Nanobody variants against a DUF4180 domain-containing protein

The target is a DUF4180 domain-containing protein from the Terrabacteria group.

Target sequence: MSDTLTTIQSVQFLVLTPDGEKLKNERDFLDLIGEAMSQGVEWIIVPVERLEDDFFQLKTGLAGHVIQKFVTYRLRLVVLGDISRHVAESRALKAFVYETNHGIQVWFLTALQELDGRLKLMYQRGLLS

Starting nanobody, numbered sequentially rather than by an antibody scheme: EVQLLESGGGEVQPGGSLRLSCAASGFTVSFYYMSWYRQAPGKQREWVSVISPDGLTNYAESVKGRFTISRDNAKNTLYLQMSSLRAEDTAVYYCAKAIKLRPGSHKQYWGQGTLVTVKP

This is the structural model for those sequences.
């Protein structure tokens, strides 16, 4: 299975397959960002299955560094899937996800239906081209 | 009409340097994501580096610290400065322009390529 380009609400996404190799460190995300940039794609969907548990452990710094790279390169990240077990075990992560989801750079979503709804809202606000 | 013409390839010893050029016509280089790819014999084409319209750059891990992408807007030309070359860098190098003409439609334009050979 390979990663695909997919269009949702007139926005082009690079969508990672759930059964690919895990993204273990900042370098894996930088490679992903570069490949998306080279194809002119500014949105990336990463299934939770592609992430190790330490991504969700804030003390490792990994999530924060990854988000900063997406900010730096002006790309957007959607982490797609159920992260309830991580959130249930960490109030810090719950607050982080809540705050991050109120921005437009990185979203933690359970399903593509949520993504579709958020894109419609951004379009109504003139935040999508 | 969009045209991309790569040049600057050649034979070089390990540890050597080369500068690749990609002369562009039919569009303004600085308005688009521009990238370098390479393809070694018998292998799939792989991404090497990219520069955004705003000048942000990114590199594949295998070339980071050794290769530098840049552009000259007055000459409408994209460059790849390669140093500390290794045998595994032997490949045909292509420059590419990404297009977003309409929703769901994605296309890259490619040059003919320039061969880089790093002798064992």
């Amino acid at each position: 299975m390979s990663d695909t380009l997919t269009t949702i609400q007139s926005v082009q996404f690079l969508v990672l397959t759930p059964d690919g190799e895990k993204l273990k460190n900042e370098r894996d995300f930088l490679d992903l960002i570069g490949e998306a940039m080279s194809q002119g794609v500014e949105w990336i969907i990463v299934p939770v299955e592609r992430l190790e548990d330490d991504f969700f452990q804030l003390k490792t710094g990994l999530a924060g560094h990854v988000i900063q790279k997406f900010v730096t390169y002006r790309l957007r990240l959607v982490v797609l899937g159920d992260i309830s077990r991580h959130v249930a075990e960490s109030r810090a992560l719950k607050a982080f996800v809540y705050e991050t989801n109120h921005g437009i750079q990185v979203w933690f979503l359970t399903a593509l239906q949520e993504l579709d709804g958020r894109l419609k809202l951004m379009y109504q606000r003139g935040l999508l081209s | 009409e969009v045209q991309l013409l790569e040049s600057g390839g050649g034979e070089v010893q390990p540890g050597g340097s080369l500068r690749l050029s990609c002369a562009a016509s039919g569009f303004t280089v600085s308005f688009y994501y521009m990238s370098w790819y390479r393809q070694a014999p018998g292998k799939q084409r792989e991404w090497v580096s990219v520069i955004s319209p705003d000048g942000l750059t990114n590199y594949a891990e295998s070339v980071k610290g050794r290769f530098t992408i840049s552009r000259d807007n007055a000459k409408n030309t994209l460059y790849l400065q390669m140093s500390s070359l290794r045998a595994e860098d032997t490949a045909v190098y292509y420059c590419a322009k990404a297009i977003k003409l309409r929703p769901g439609s994605h296309k890259q334009y490619w040059g003919q390529g320039t061969l880089v050979t790093v002798k064992p």

All structures and effects on binding described here are predicted by computation, and none has been measured.

Trial 1 makes the substitution A98→Y in the binder's CDR3, which is predicted to be harmful. Alanine rests against target Q39, whereas the tyrosine variant cannot be placed on the target with confidence. A large aromatic ring probably does not fit where a methyl group sits. The starting design remains the incumbent.

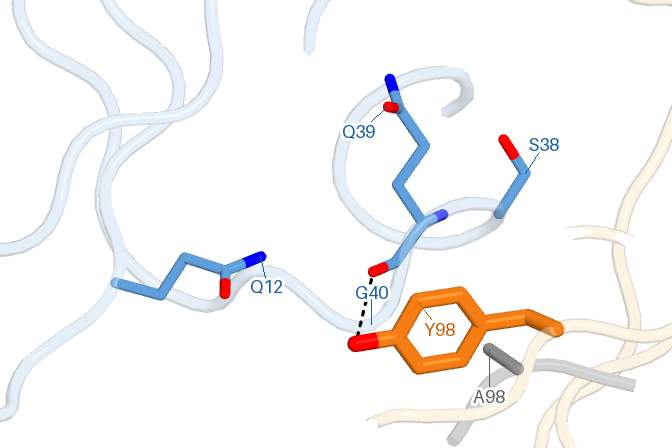
A98→Y beside target Q12, S38, Q39 and G40, with the old side chain gray, the new one orange and target residues blue. Throughout, dashed lines are the polar contacts of just the one model drawn; the text goes by what most predictions agree on, which may be fewer bonds.

Trial 2 combines S52→L in CDR2 with A98→N in CDR3, and scores below the incumbent. Binder S52 only grazes target M37, and binder A98 lies against target Q39. With both enlarged, the model finds no reliable binding arrangement. Crowding is plausible, but neither substitution can be blamed alone, and both are dropped.

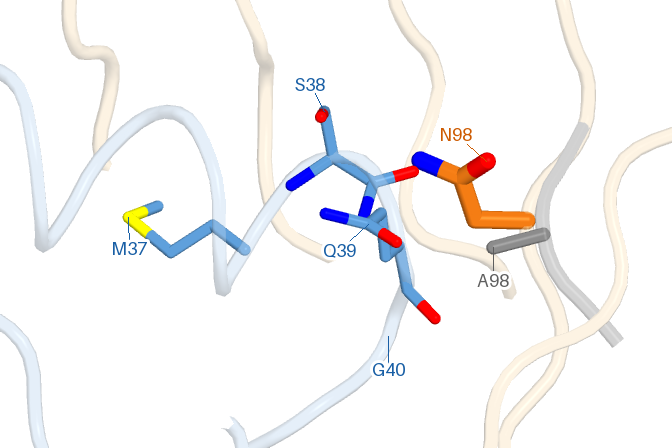
A98→N, laid onto the earlier design's pose, with target M37, S38, Q39 and G40.

In trial 3, H106→V in CDR3 is predicted to be deleterious. Histidine contacts the target's strand residues L5 and Q12, while the valine variant has no dependable pose. Valine may be a poor partner for the glutamine because its side chain cannot form hydrogen bonds. Histidine stays.

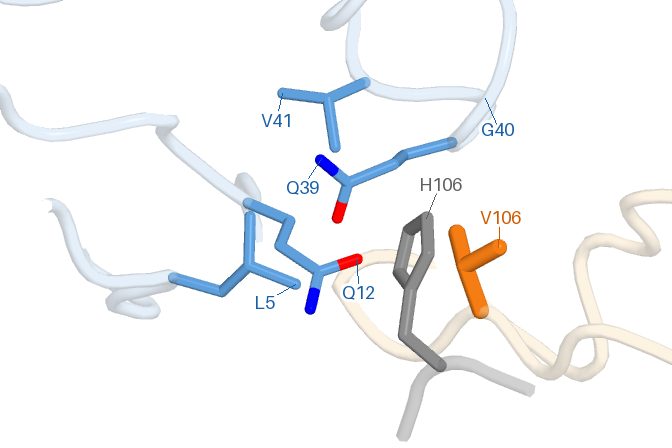
H106→V with target L5, Q12, Q39, G40 and V41.

Trial 4 introduces K100→R in CDR3, and predicted binding is essentially unchanged. Lysine forms a salt bridge with target E42. Arginine preserves it, lies against that glutamate and adds a hydrogen bond to the backbone of target G40. The extra contacts bring no evident advantage, so the incumbent keeps lysine.

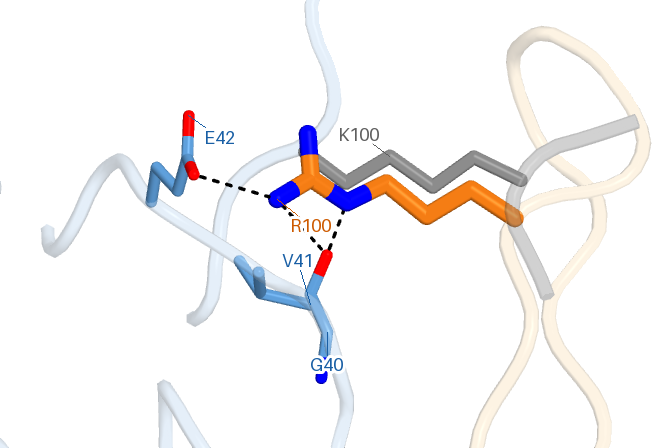
K100→R with target G40, V41 and E42.

Trial 5, Y33→W in CDR1, is inferior by the score. Tyrosine sits against target M37 and G40 and hydrogen-bonds to target E42. With tryptophan, the binder's placement becomes uncertain, perhaps because the wider indole is hard to accommodate at the end of the target helix. The substitution is discarded.

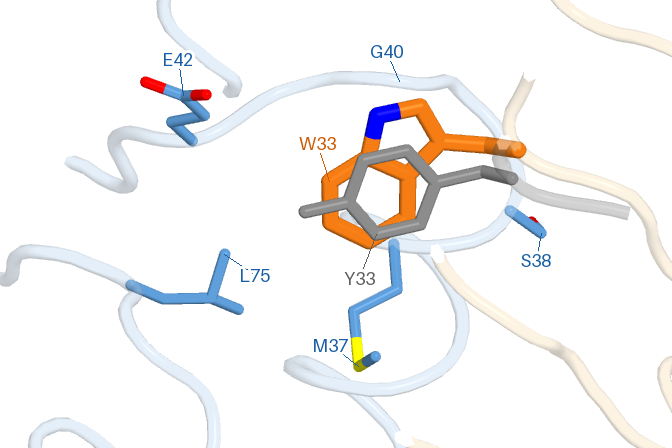
Y33→W with target M37, S38, G40, E42 and L75.

In trial 6, T57→I in CDR2 is predicted to be beneficial. Both residues hydrogen-bond through their backbone to target Y73, so the direct contact does not explain the gain. Next door, binder L56 now also rests against target R74, which suggests a small adjustment of the loop. The I57 variant becomes the incumbent.

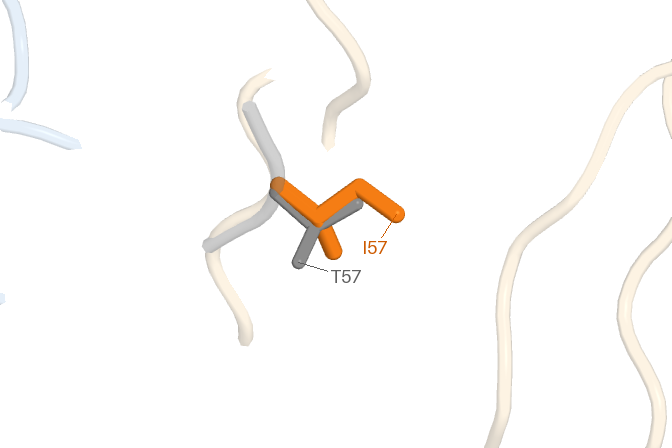
T57→I, with no target residue close enough to be drawn.

Trial 7 makes H106→T in CDR3, and predicted binding is improved. In the current incumbent, histidine has no persistent contact with the target. Threonine fits against target Q12, hydrogen-bonds to it through both backbone and side chain, and also bonds to the backbone of target Q39. Elsewhere, binder G104 gains a backbone-to-backbone hydrogen bond with target S10, while binder Y33 loses contact with target G40. The similarly shaped valine fared poorly, albeit in the starting background, so the hydroxyl is the likely source of the benefit. T106 is carried forward with I57.

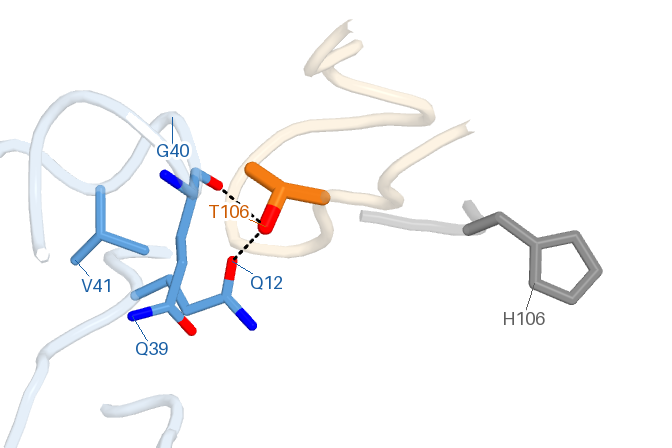
H106→T, with the old binder laid onto the new pose, beside target Q12, Q39, G40 and V41.

Trial 8, I57→W in CDR2, scores below the incumbent. The backbone hydrogen bond to target Y73 survives, as it does with every residue tried here, and the contacts leave the decline unexplained. Isoleucine is retained.

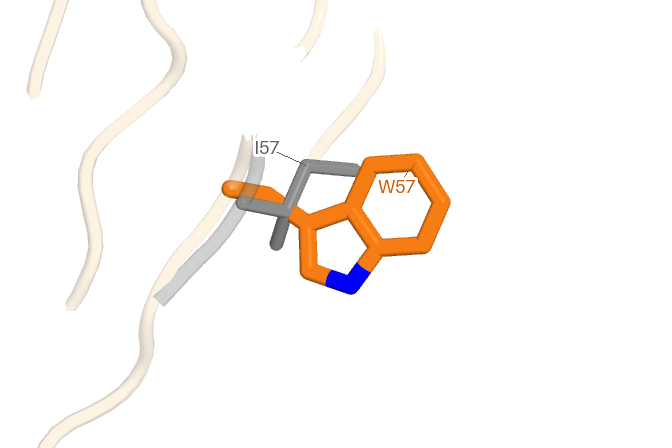
I57→W, with no target residue near enough to show.

In trial 9, S52→M in CDR2 is predicted to be strongly deleterious. Serine makes only glancing contact with target M37, and methionine leaves the complex without a trustworthy pose. A light contact need not mean spare room: the longer side chain may crowd the target or the binder's own loop. Serine stays.

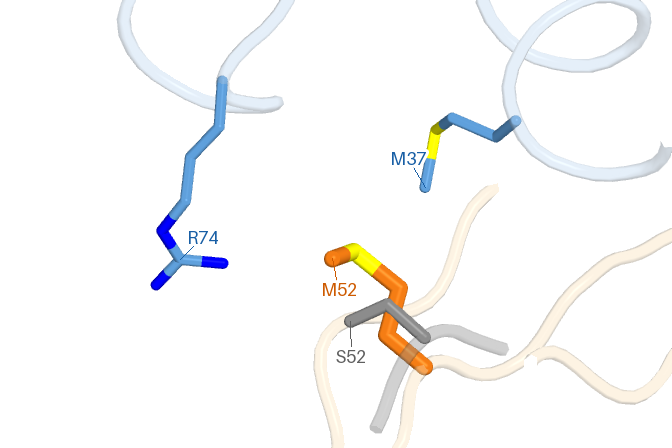
S52→M with target M37 and R74.

Trial 10 pairs V50→L in CDR2 with K100→L in CDR3, and predicted binding is greatly reduced. Binder V50 lies on the helix face formed by target G34, M37 and S38, while binder K100 has no lasting target contact in this incumbent. The variant cannot be positioned reliably. Its central location makes position 50 the likelier cause, but the trial does not separate the substitutions, and neither is kept.

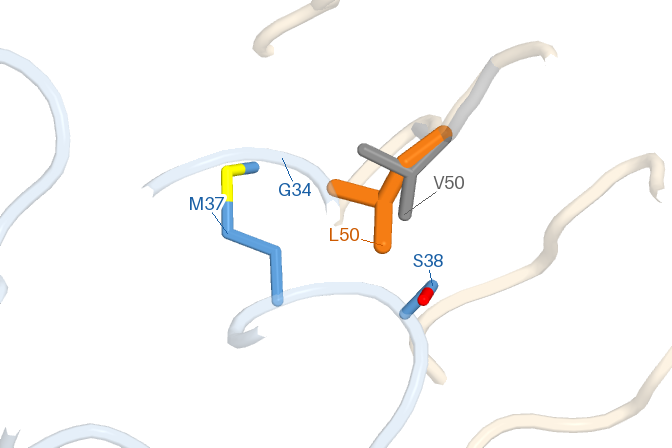
V50→L, laid onto the earlier design's pose, with target G34, M37 and S38.

Trial 11 makes V50→T alone, which is far inferior by the score. Valine's fit against target G34, M37 and S38 gives way to an uncertain pose. Threonine has nearly the same shape but replaces a methyl group with a hydroxyl, so the probable cost is burying a polar group against a largely nonpolar patch. Valine remains.

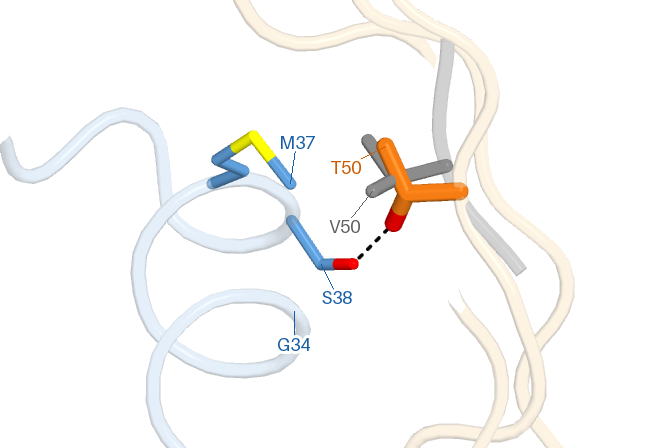
V50→T with target G34, M37 and S38.

In trial 12, N58→F in CDR2 is predicted to be very harmful. Asparagine hydrogen-bonds to the backbone of target L30 and nestles against target G34 and Y73. No convincing arrangement emerges with phenylalanine, which cannot supply that hydrogen bond and may be too bulky so close to the helix. The incumbent stands.

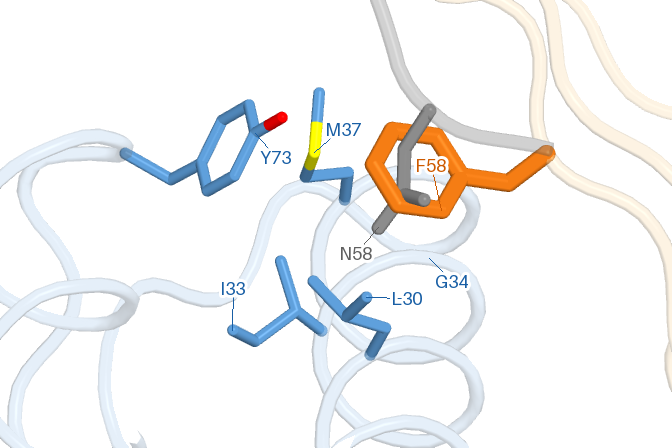
N58→F with target L30, I33, G34, M37 and Y73.

Trial 13, S105→A in CDR3, is predicted to be neutral. Serine and alanine each just brush target Q12, suggesting that this hydroxyl contributes little, unlike that of neighboring binder T106. The substitution is not carried forward.

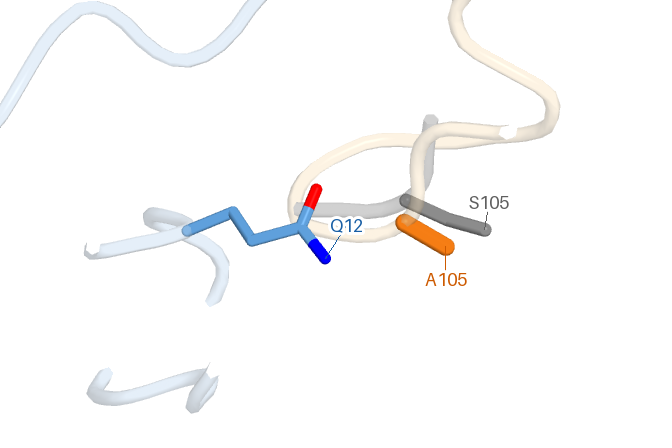
S105→A with target Q12.

Trial 14 introduces L56→V in CDR2 and scores far below the incumbent. Leucine leans on target Y73, whereas the valine variant has no well-defined placement. Valine is also hydrophobic, but it is shorter and branches nearer the backbone, so it may fail to reach the ring or may distort the loop. Leucine is kept.

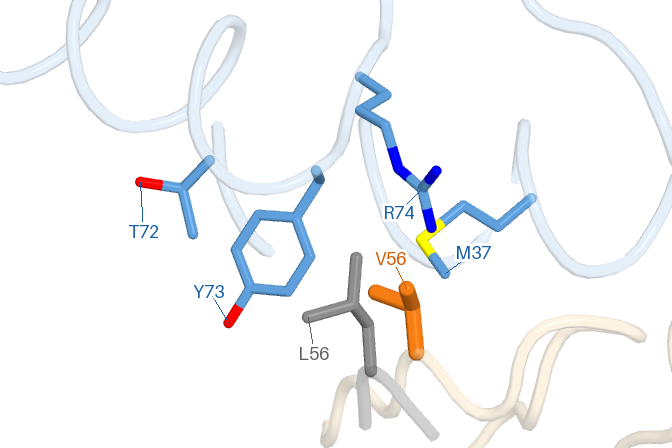
L56→V with target M37, T72, Y73 and R74.

In trial 15, Y33→T in CDR1 is predicted to be harmless, scoring about level with the incumbent. Tyrosine at this stage contacts only target M37, and threonine skims target M37 and S38. Binder W47 gains a hydrogen bond to target S38 as binder Y37 loses its own. Contacts also lapse between binder V50 and target G34, and between binder A98 and target Q39. The interface appears able to adjust to a smaller residue here, but with no gain, tyrosine stays.

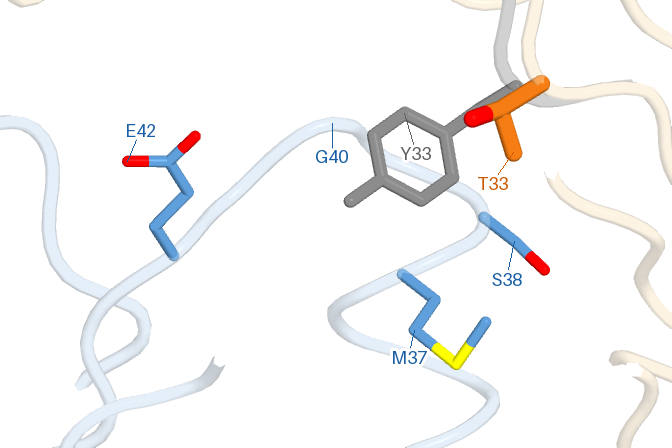
Y33→T with target M37, S38, G40 and E42.

Trial 16 combines Y33→F in CDR1 with G104→I in CDR3, and predicted binding is sharply reduced. In the incumbent, Y33 meets target M37, and the backbone of binder G104 hydrogen-bonds to target T7 and the backbone of target S10. The variant yields no credible pose. Isoleucine may disfavor a loop shape that glycine allows, although an effect of the phenylalanine cannot be excluded. Both substitutions are dropped.

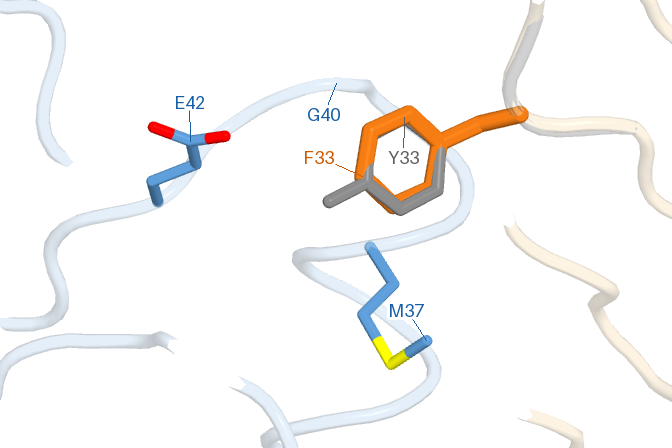
Y33→F, laid onto the earlier design's pose, with target M37, G40 and E42.

Trial 17 pairs F31→S in CDR1 with P103→D in CDR3, and together they are predicted to be helpful. Position 31 makes no consistent target contact with either residue. At position 103, proline lightly touches target S10 and S129, and aspartate is similarly marginal at target T7 and S10. Binder Y33 and T106 both gain contact with target G40, while binder G104 loses its hydrogen bonds to target T7 and S10. The loops may settle more closely around the end of the target helix, but neither substitution can be credited alone. Both are carried forward.

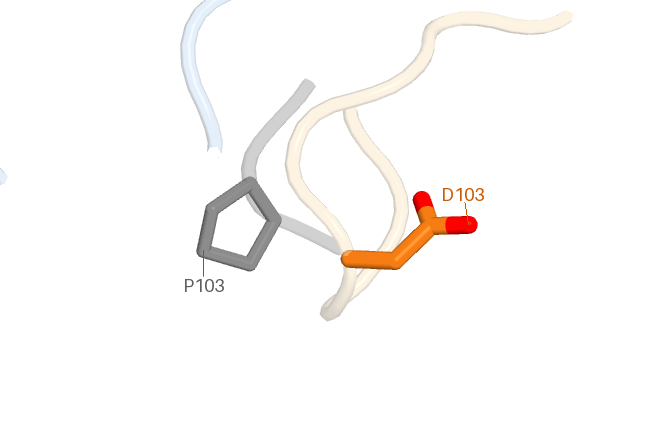
P103→D, with the old binder laid onto the new pose and no target residue close enough to be drawn.

The best design of the series carries F31→S, T57→I, P103→D and H106→T. It scores far above the starting design, and its interface is predicted with confidence.

Final sequence: EVQLLESGGGEVQPGGSLRLSCAASGFTVSSYYMSWYRQAPGKQREWVSVISPDGLINYAESVKGRFTISRDNAKNTLYLQMSSLRAEDTAVYYCAKAIKLRDGSTKQYWGQGTLVTVKP

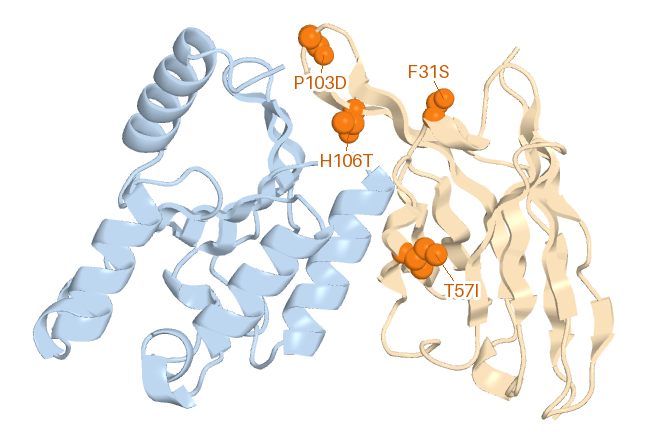
The whole final complex, with the target pale blue, the binder pale orange and side chains that differ from the start as orange spheres.

The predictions favor a binder that fits closely along the target helix from R27 to Q39. Binder W47 and V50 cover the area around target G34 and S38, binder S35 and Y37 meet target S38, and binder E61 and Q108 engage opposite ends of the helix. Of these, only position 50 is varied, and it favors the compact, nonpolar valine. Beside it, the preferred CDR2 has asparagine at 58 to bond to the helix backbone, leucine at 56 to reach target Y73, and isoleucine at 57 for reasons the contacts leave open. Binder D54, also not varied, forms a salt bridge with target R74.

In CDR3, the predictions favor a small hydrogen-bonding side chain at 106, with threonine linking target Q12 and Q39, and alanine at 98. Binder S31 and D103 are supported only as a pair. Threonine at 33, arginine at 100 and alanine at 105 are tolerated without benefit. The changes to avoid, by these predictions, are added bulk at binder positions 33, 52, 57, 58 and 98, a hydroxyl at 50, a shorter side chain at 56 and valine at 106. Leucine at 50 and isoleucine at 104 are also suspect, though each appears only alongside another substitution.